# Side-chain changes in a minibinder against translation initiation factor IF-3

Target, IF-3 from Mesomycoplasma (possibly one domain of the protein): MNPKSLFQKKPSQEHQINENISFPNIFLVGSDNEKIGKMPTKEAIQMAKSNGLDLVLISIKEVKTKDNQVQKVPIAKILDYGKFRYDIKKRKRKKKKSNLLPTIAKFVSALI

Starting binder, 76 residues: SEELEALEMLRQLLAKMSPAQRQAAKDELGAQLMQEVERLIRESGDPGEAEDLRMEYLEYMPLIEFIIEQLNAADQ

Predicted complex (target, then binder):
């Protein structure tokens, strides 16, 4: 008996799309470094469908609020989900680390 | 997490600024992030890496904007 098959669980690479997105509002980002902004998820779904595309939840970021509580910031993009999944699978073997966090940290250090 | 702490440090520094100064800081940080993305894309030469770097930029800019919006609202 193989214990791995009993405890094997699906990798957490699932992306919520369209009506499966569990947030009533999302932060929509565009192509080519374009920012679109916060909007109701239902509105963003309609925008995606009108272009024959999908609304895809790219990430759920976290920030602290004034009361030291953590607030989730759901970030979504309008794209072809099939192509997106294919492109991500092709890149799975590359080790990925945060590339931009050091720049943010450096900026903070320099603001004094 | 390391990300959460860095963003909190940014929020605390931005909290000491006026709304106009926060906008200028966002513009400057956005420019520095884009400059770093362009630098890393040149060093990599890999289209997949380039796409990943641009996505990381697009993930951070909404967070920075959100922080500033909350601070501006609290000032009113």
């Amino acid at each position: 008996m193989n214990p791995k098959s009993l405890f094997q669980k699906k990798p957490s690479q699932e992306h919520q799309i369209n009506e499966n997105i569990s947030f009533p509002n999302i932060f929509l980002v565009g192509s080519d470094n374009e920012k679109i902004g916060k909007m109701p998820t239902k509105e963003a779904i309609q925008m995606a469908k009108s272009n024959g595309l999908d609304l895809v939840l790219i990430s759920i970021k976290e920030v602290k609020t004034k009361d030291n509580q953590v607030q989730k910031v759901p970030i979504a993009k309008i794209l072809d989900y099939g192509k997106f999944r294919y492109d991500i699978k092709k890149r799975k073997r590359k080790k990925k680390k945060s590339n931009l966090l050091p720049t943010i940290a450096k900026f903070v250090s320099a603001l004094i | 997490s390391e990300e959460l702490e860095a963003l909190e440090m940014l929020r605390q520094l931005l909290a000491k600024m006026s709304p106009a100064q926060r906008q200028a800081a966002k513009d400057e940080l956005g420019a520095q992030l884009m400059q770093e993305v362009e630098r890393l894309i040149r060093e990599s030469g890999d289209p997949g890496e380039a796409e990943d770097l641009r996505m990381e930029y697009l993930e951070y800019m909404p967070l920075i904007e959100f922080i500033i919006e909350q601070l501006n609202a609290a000032d009113q």

The site has two main parts. A largely hydrophobic target helix, bearing Leu100, Ile104, Phe107 and Val108, meets all three binder helices. Target strands carrying Phe27, Val29, Lys61, Val63, Lys64 and Val73 present a mixed nonpolar and basic surface to binder helices 1 and 3.

All structures and outcomes here are computed, not measured. Each design makes one change to the baseline, the best binder up to that point, and is compared with it. The starting binder is the first baseline, and a change is carried forward only if it improves the prediction.

## Glu51Tyr

Glu51Tyr gives what is likely a much poorer binder than the baseline. Glu51, in helix 3, forms a salt bridge with target Arg91, despite lying near the like-charged target Asp87. Tyrosine still touches Arg91 but cannot pair with its charge, which plausibly accounts for the loss.

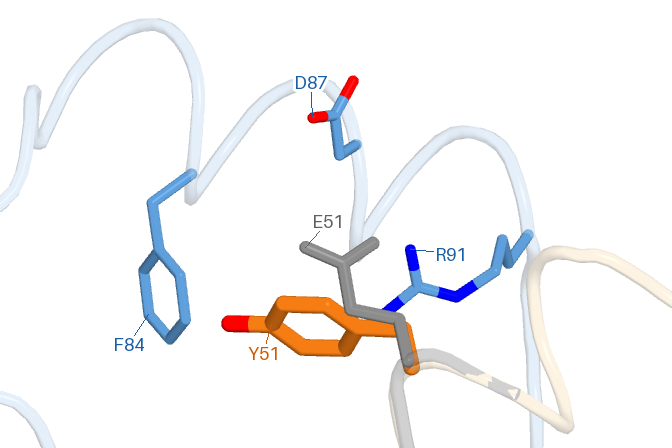
Glu51Tyr near target Phe84, Asp87 and Arg91, with the old side chain gray, the new one orange and target residues blue. Dashes in these pictures mark polar contacts in a single prediction; a bond that most other predictions lack is treated as absent in the text.

## Leu63Phe

Carrying Leu63Phe, the design is predicted to bind more weakly than the baseline. Leu63, in helix 3, rests against target Lys61, Val63 and Val73. The ring keeps these contacts and adds target Glu62, but binder Pro62 loses its contact with target Phe27. The extra bulk may hinder the seating of the helix.

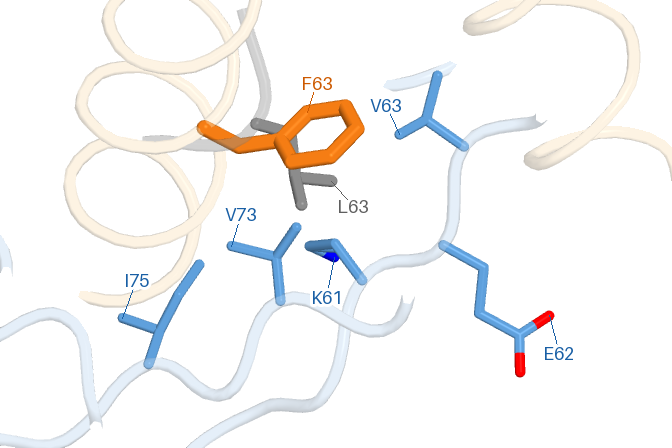
Leu63Phe with target Lys61, Glu62, Val63 and Val73.

## Leu33Ser

With Leu33Ser installed, the binder is predicted to be far inferior. Leu33, in helix 2, sits against Leu100, Thr103 and Ile104 of the target helix. A small polar serine probably cannot cover this patch, although the variant's placement on the target is too uncertain to assign new contacts.

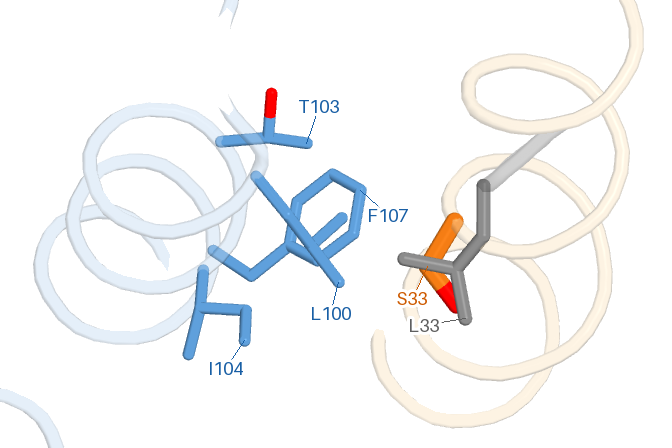
Leu33Ser with target Leu100, Thr103, Ile104 and Phe107.

## Glu56Ile

In the modelled complex, the Glu56Ile variant binds less favorably than the baseline. Glu56, in helix 3, hydrogen-bonds to target Ser98 and to the backbone of Asn99 and Leu100, where the target helix begins. Isoleucine still touches Ser98 and Leu100, but its side chain cannot accept hydrogen bonds, the likely cause of the decline.

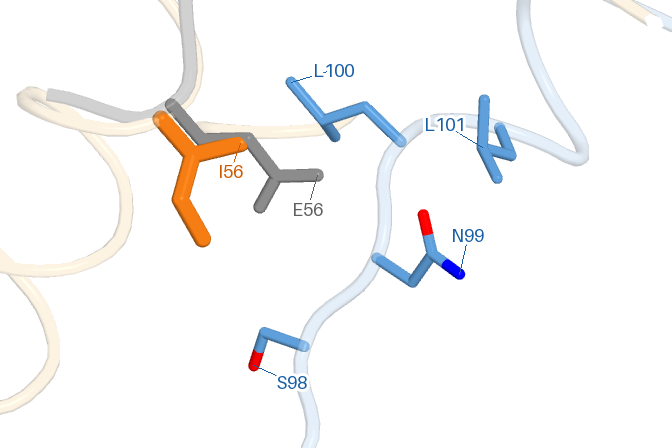
Glu56Ile with target Ser98, Asn99 and Leu100.

## Glu8Arg

Glu8Arg is predicted to disfavor complex formation. Glu8, in helix 1, lies against target Lys64. Arginine preserves the contact but brings two positive charges together, suggesting a penalty from repulsion.

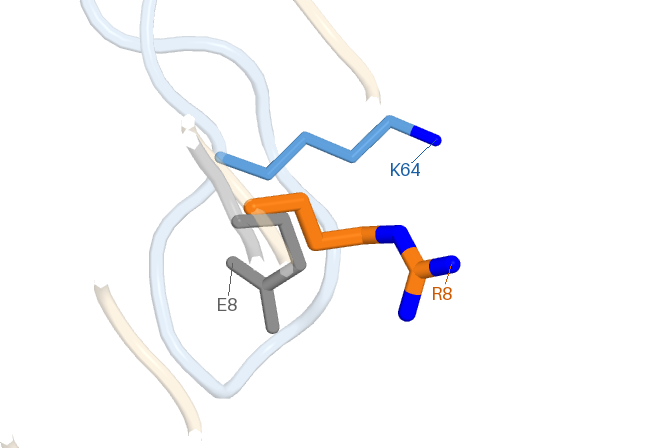
Glu8Arg beside target Lys64.

## Leu53Ile

Leu53Ile yields a binder likely on par with the baseline, and is not kept. Leu53, in helix 3, contacts target Asn99, whereas isoleucine only grazes Asn99 and Leu100. Close packing here appears to contribute little.

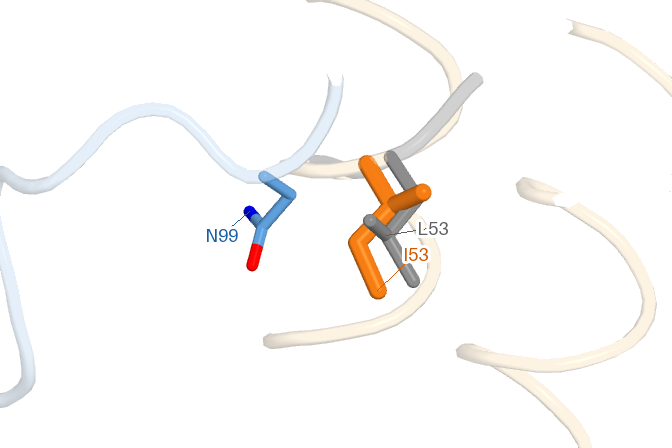
Leu53Ile beside target Asn99.

## Gln70Asp

With Gln70Asp, predicted binding is essentially no different from the baseline. Gln70, late in helix 3, hydrogen-bonds to target Gln71; aspartate instead lies against target Thr65. The hydrogen bond is either dispensable or offset by new contacts, including one from binder Phe66 to that threonine.

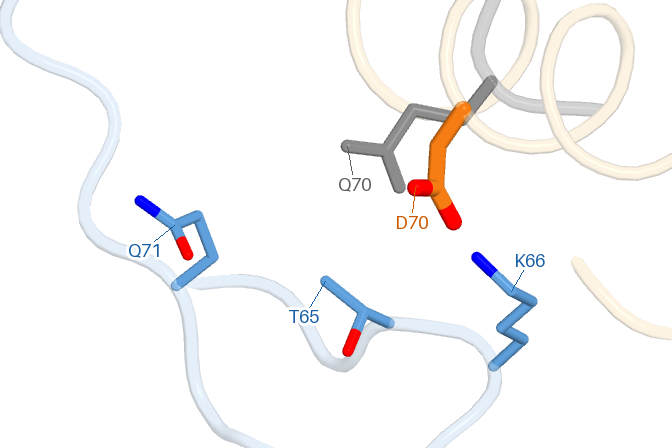
Gln70Asp with target Thr65, Lys66 and Gln71.

## Pro62Asp

Once Pro62Asp is installed, the binder is expected to be markedly inferior. Pro62, in helix 3, meets the nonpolar target residues Phe27 and Val29. Aspartate retains only Phe27, and the salt bridge from binder Glu65 to target Lys35 disappears. Placing a carboxylate against this hydrophobic surface is probably costly.

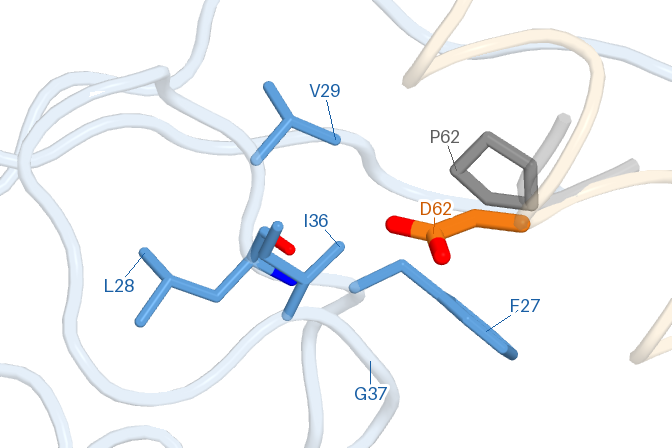
Pro62Asp with target Phe27, Leu28, Val29 and Ile36.

## Leu63Ala

The Leu63Ala variant is predicted to bind more favorably and becomes the baseline. Alanine gives up leucine's contacts with target Val63 and Val73, keeping only Lys61. Meanwhile, binder Tyr60 reaches target Lys61, and binder Glu59 shifts its packing to target Ser59. Together with the phenylalanine result, this suggests that a small side chain lets helix 3 settle better against the strands.

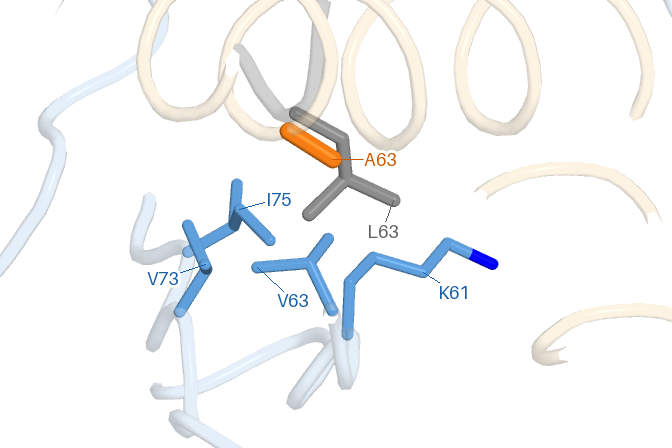
Leu63Ala with target Lys61, Val63, Val73 and Ile75.

## Leu40Gln

Leu40Gln likely leaves complex formation unaffected, so the baseline stands. Leu40, in helix 2, only brushes target Asn99. Glutamine hydrogen-bonds to that residue's backbone, but binder Glu56 loses its own bond to Asn99, so the two effects may cancel.

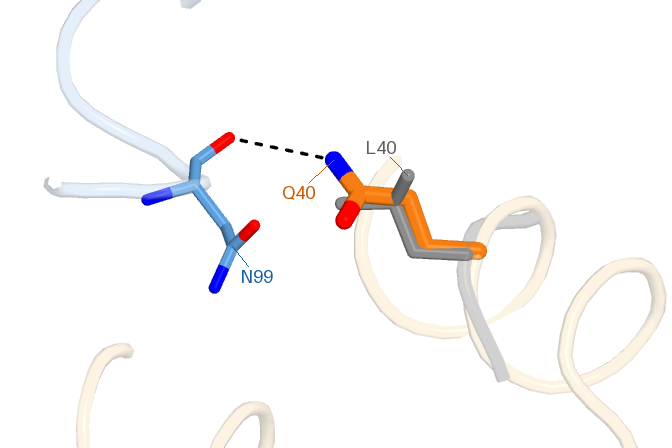
Leu40Gln beside target Asn99.

## Ala6Val

Ala6Val produces a binder that is likely level with the baseline. Ala6, in helix 1, touches target Leu101, and valine extends the contact to Ile104 and Ala105. The added nonpolar surface fits, but the contacts do not explain why it brings no gain.

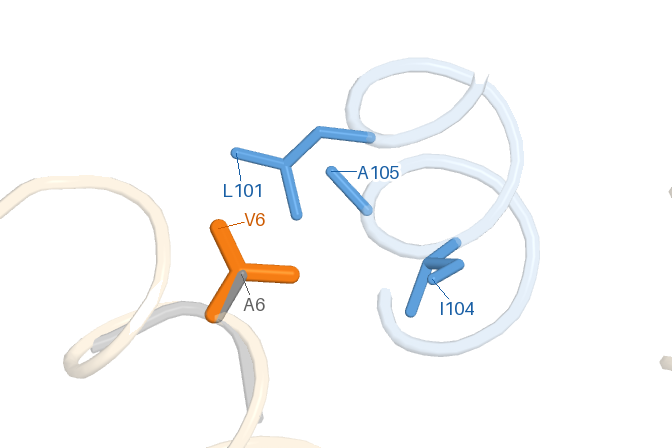
Ala6Val with target Leu101, Ile104 and Ala105.

## Leu29Trp

Bearing Leu29Trp, the design is expected to be a much weaker binder. Leu29, in helix 2, nestles against target Ile104 and Phe107. Tryptophan keeps Phe107 and hydrogen-bonds to the backbone of target Thr103, but loses Ile104. Binder Met9 and Glu28 also lose contact with target Val108 and Phe107, respectively, suggesting that the large indole disrupts packing along the target helix.

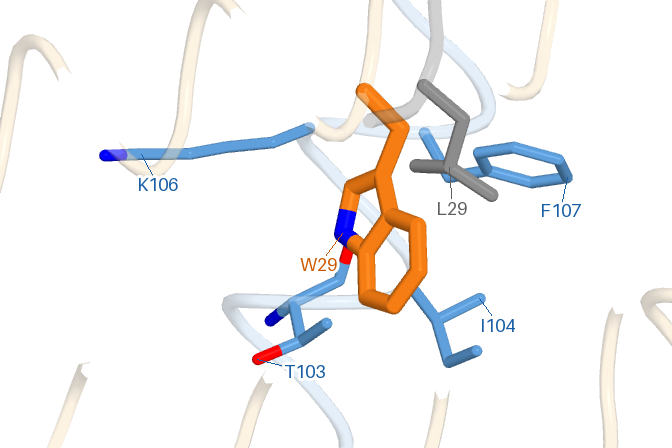
Leu29Trp with target Thr103, Ile104 and Phe107.

## Met17Val

With Met17Val in place, the binder is predicted to be equivalent. Met17, in the loop after helix 1, makes only glancing contact with target Leu111, and valine makes no persistent contact. The position appears peripheral.

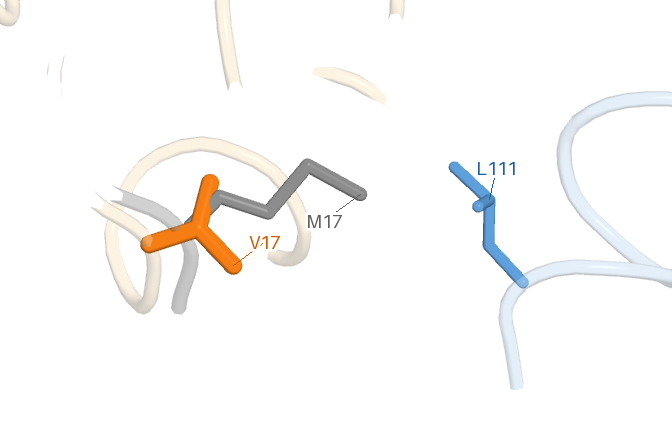
Met17Val near target Leu111.

## Glu36Gln

In the computed complex, the Glu36Gln variant binds about as favorably as the baseline. Both side chains reach from helix 2 to target Leu100. They are nearly the same shape, so the contact seems not to depend on charge.

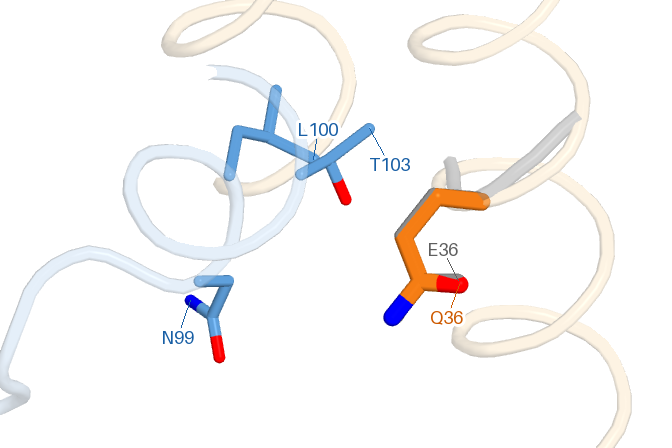
Glu36Gln with target Asn99, Leu100 and Thr103.

## Val37Phe

Val37Phe likely works against complex formation. Val37, in helix 2, sits against target Leu100, which the larger ring scarcely reaches. Binder Leu33 also loses its contacts with target Leu100 and Ile104, so phenylalanine may displace a well-fitted neighbor.

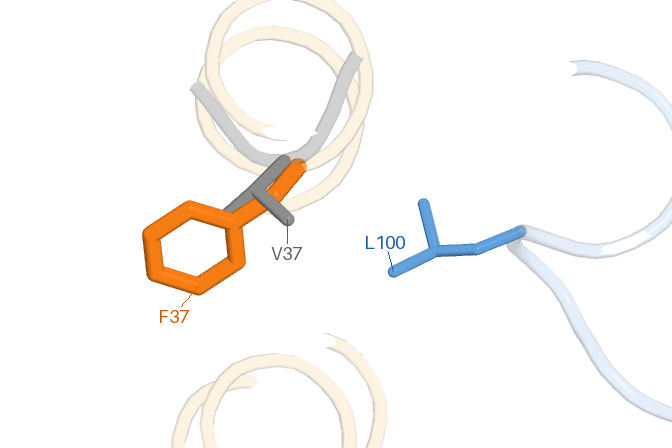
Val37Phe beside target Leu100.

## Phe66Tyr

Phe66Tyr leaves the binder likely on par with the baseline. Either ring, projecting from helix 3, contacts target Phe27, Val63, Gln71 and Val73. The added hydroxyl seems tolerated but gains no hydrogen bond to the target.

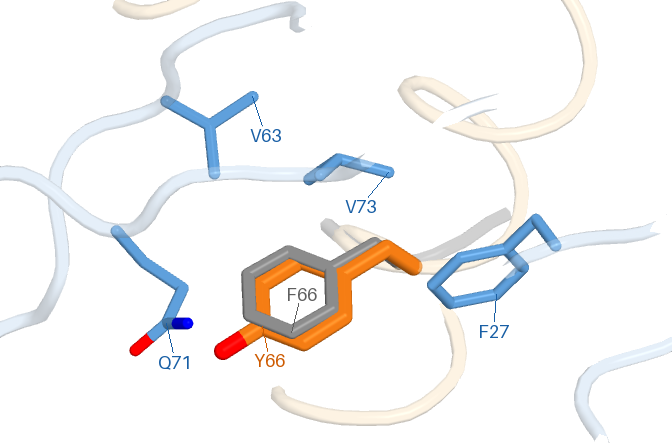
Phe66Tyr with target Phe27, Val63, Gln71 and Val73.

## Glu59Phe

Carrying Glu59Phe, the binder is predicted to be far weaker than the baseline. Glu59, in helix 3, touches target Ser59 and forms a salt bridge with target Lys61. Phenylalanine lies against both residues and target Ile58, but this packing apparently cannot replace the charge pair.

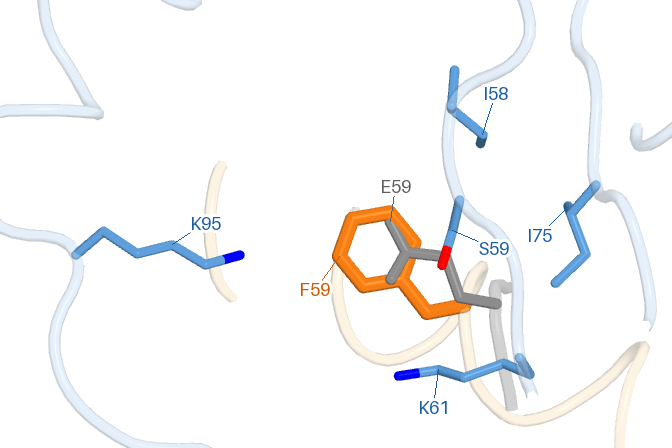
Glu59Phe with target Ile58, Ser59, Lys61 and Ile75.

## Pro62Phe

With Pro62Phe installed, the binder is predicted to be superior and becomes the baseline, retaining Leu63Ala. In the preceding baseline, proline contacts target Phe27 and Ile75. Phenylalanine keeps both and adds target Leu28, Lys35 and Gly37, while binder Glu51 gains a salt bridge with target Lys77. The ring probably covers a largely nonpolar surface that proline underfills and aspartate suits poorly. Removing a proline may also regularize helix 3.

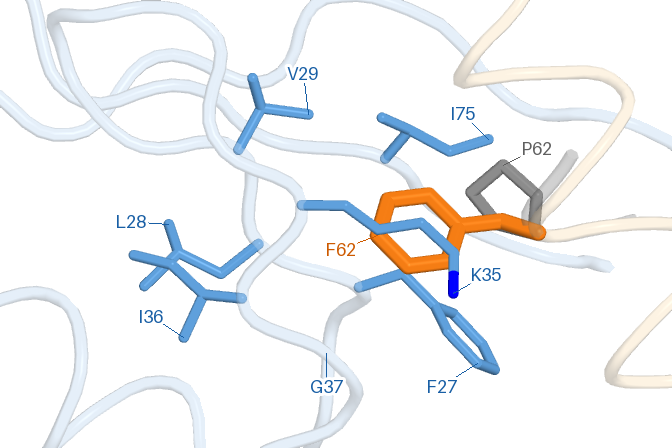
Pro62Phe with target Phe27, Leu28, Lys35, Gly37 and Ile75.

## Ala73Glu

The modelled Ala73Glu variant binds about as well as the baseline and is not kept. Neither side chain, near the end of helix 3, makes lasting contact with the target. Binder Gln70 loses its hydrogen bond to target Gln71 and binder Glu49 pairs with target Lys94, with no evident net effect.

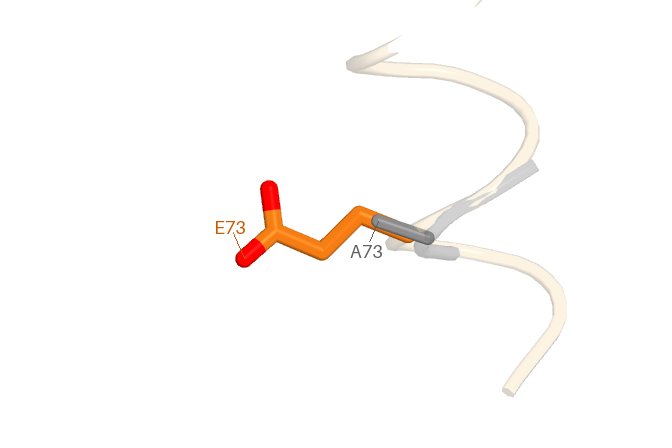
Ala73Glu, with no target residue close enough to be drawn.

## The resulting binder

The best design overall carries Pro62Phe + Leu63Ala. It is predicted to bind far better than the starting binder, and its interface is modelled with confidence.

Final sequence: SEELEALEMLRQLLAKMSPAQRQAAKDELGAQLMQEVERLIRESGDPGEAEDLRMEYLEYMFAIEFIIEQLNAADQ

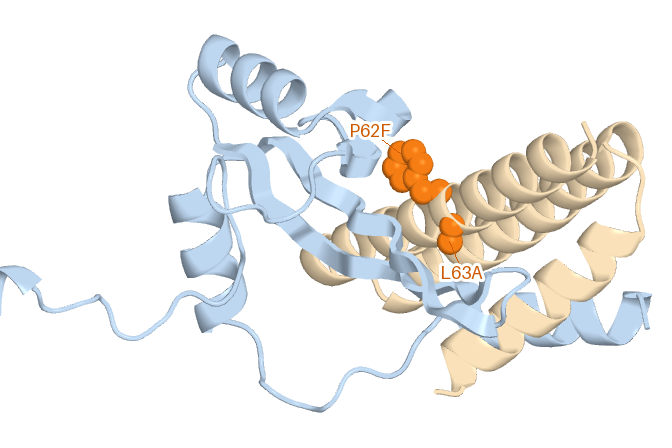
The final complex, with the target pale blue, the binder pale orange and the side chains changed by Pro62Phe + Leu63Ala as orange spheres.

## What the target wants from a binder

Against the target helix, the predictions favor moderately sized aliphatic side chains: binder Leu29, Leu33 and Val37, covering target Leu100, Ile104 and Phe107. They disfavor large rings at 29 and 37 and a small polar residue at 33.

Against the target strands, they favor a large nonpolar ring at binder position 62, next to a small residue at 63. Aspartate at 62 and extra bulk at 63 are best avoided. Position 66 accepts phenylalanine or tyrosine.

At the polar contacts, they favor glutamate over the bulky, uncharged replacements tried at binder positions 51, 56 and 59. These residues respectively pair with target Arg91 or Lys77, hydrogen-bond around target Ser98 to Leu100, and pair with target Lys61. A positive charge at binder position 8, beside target Lys64, is disfavored.

Binder positions 6, 17, 36, 40, 53, 70 and 73 each tolerate the one change tried. Overall, the predictions favor matching size and charge to each patch over simply adding contacts.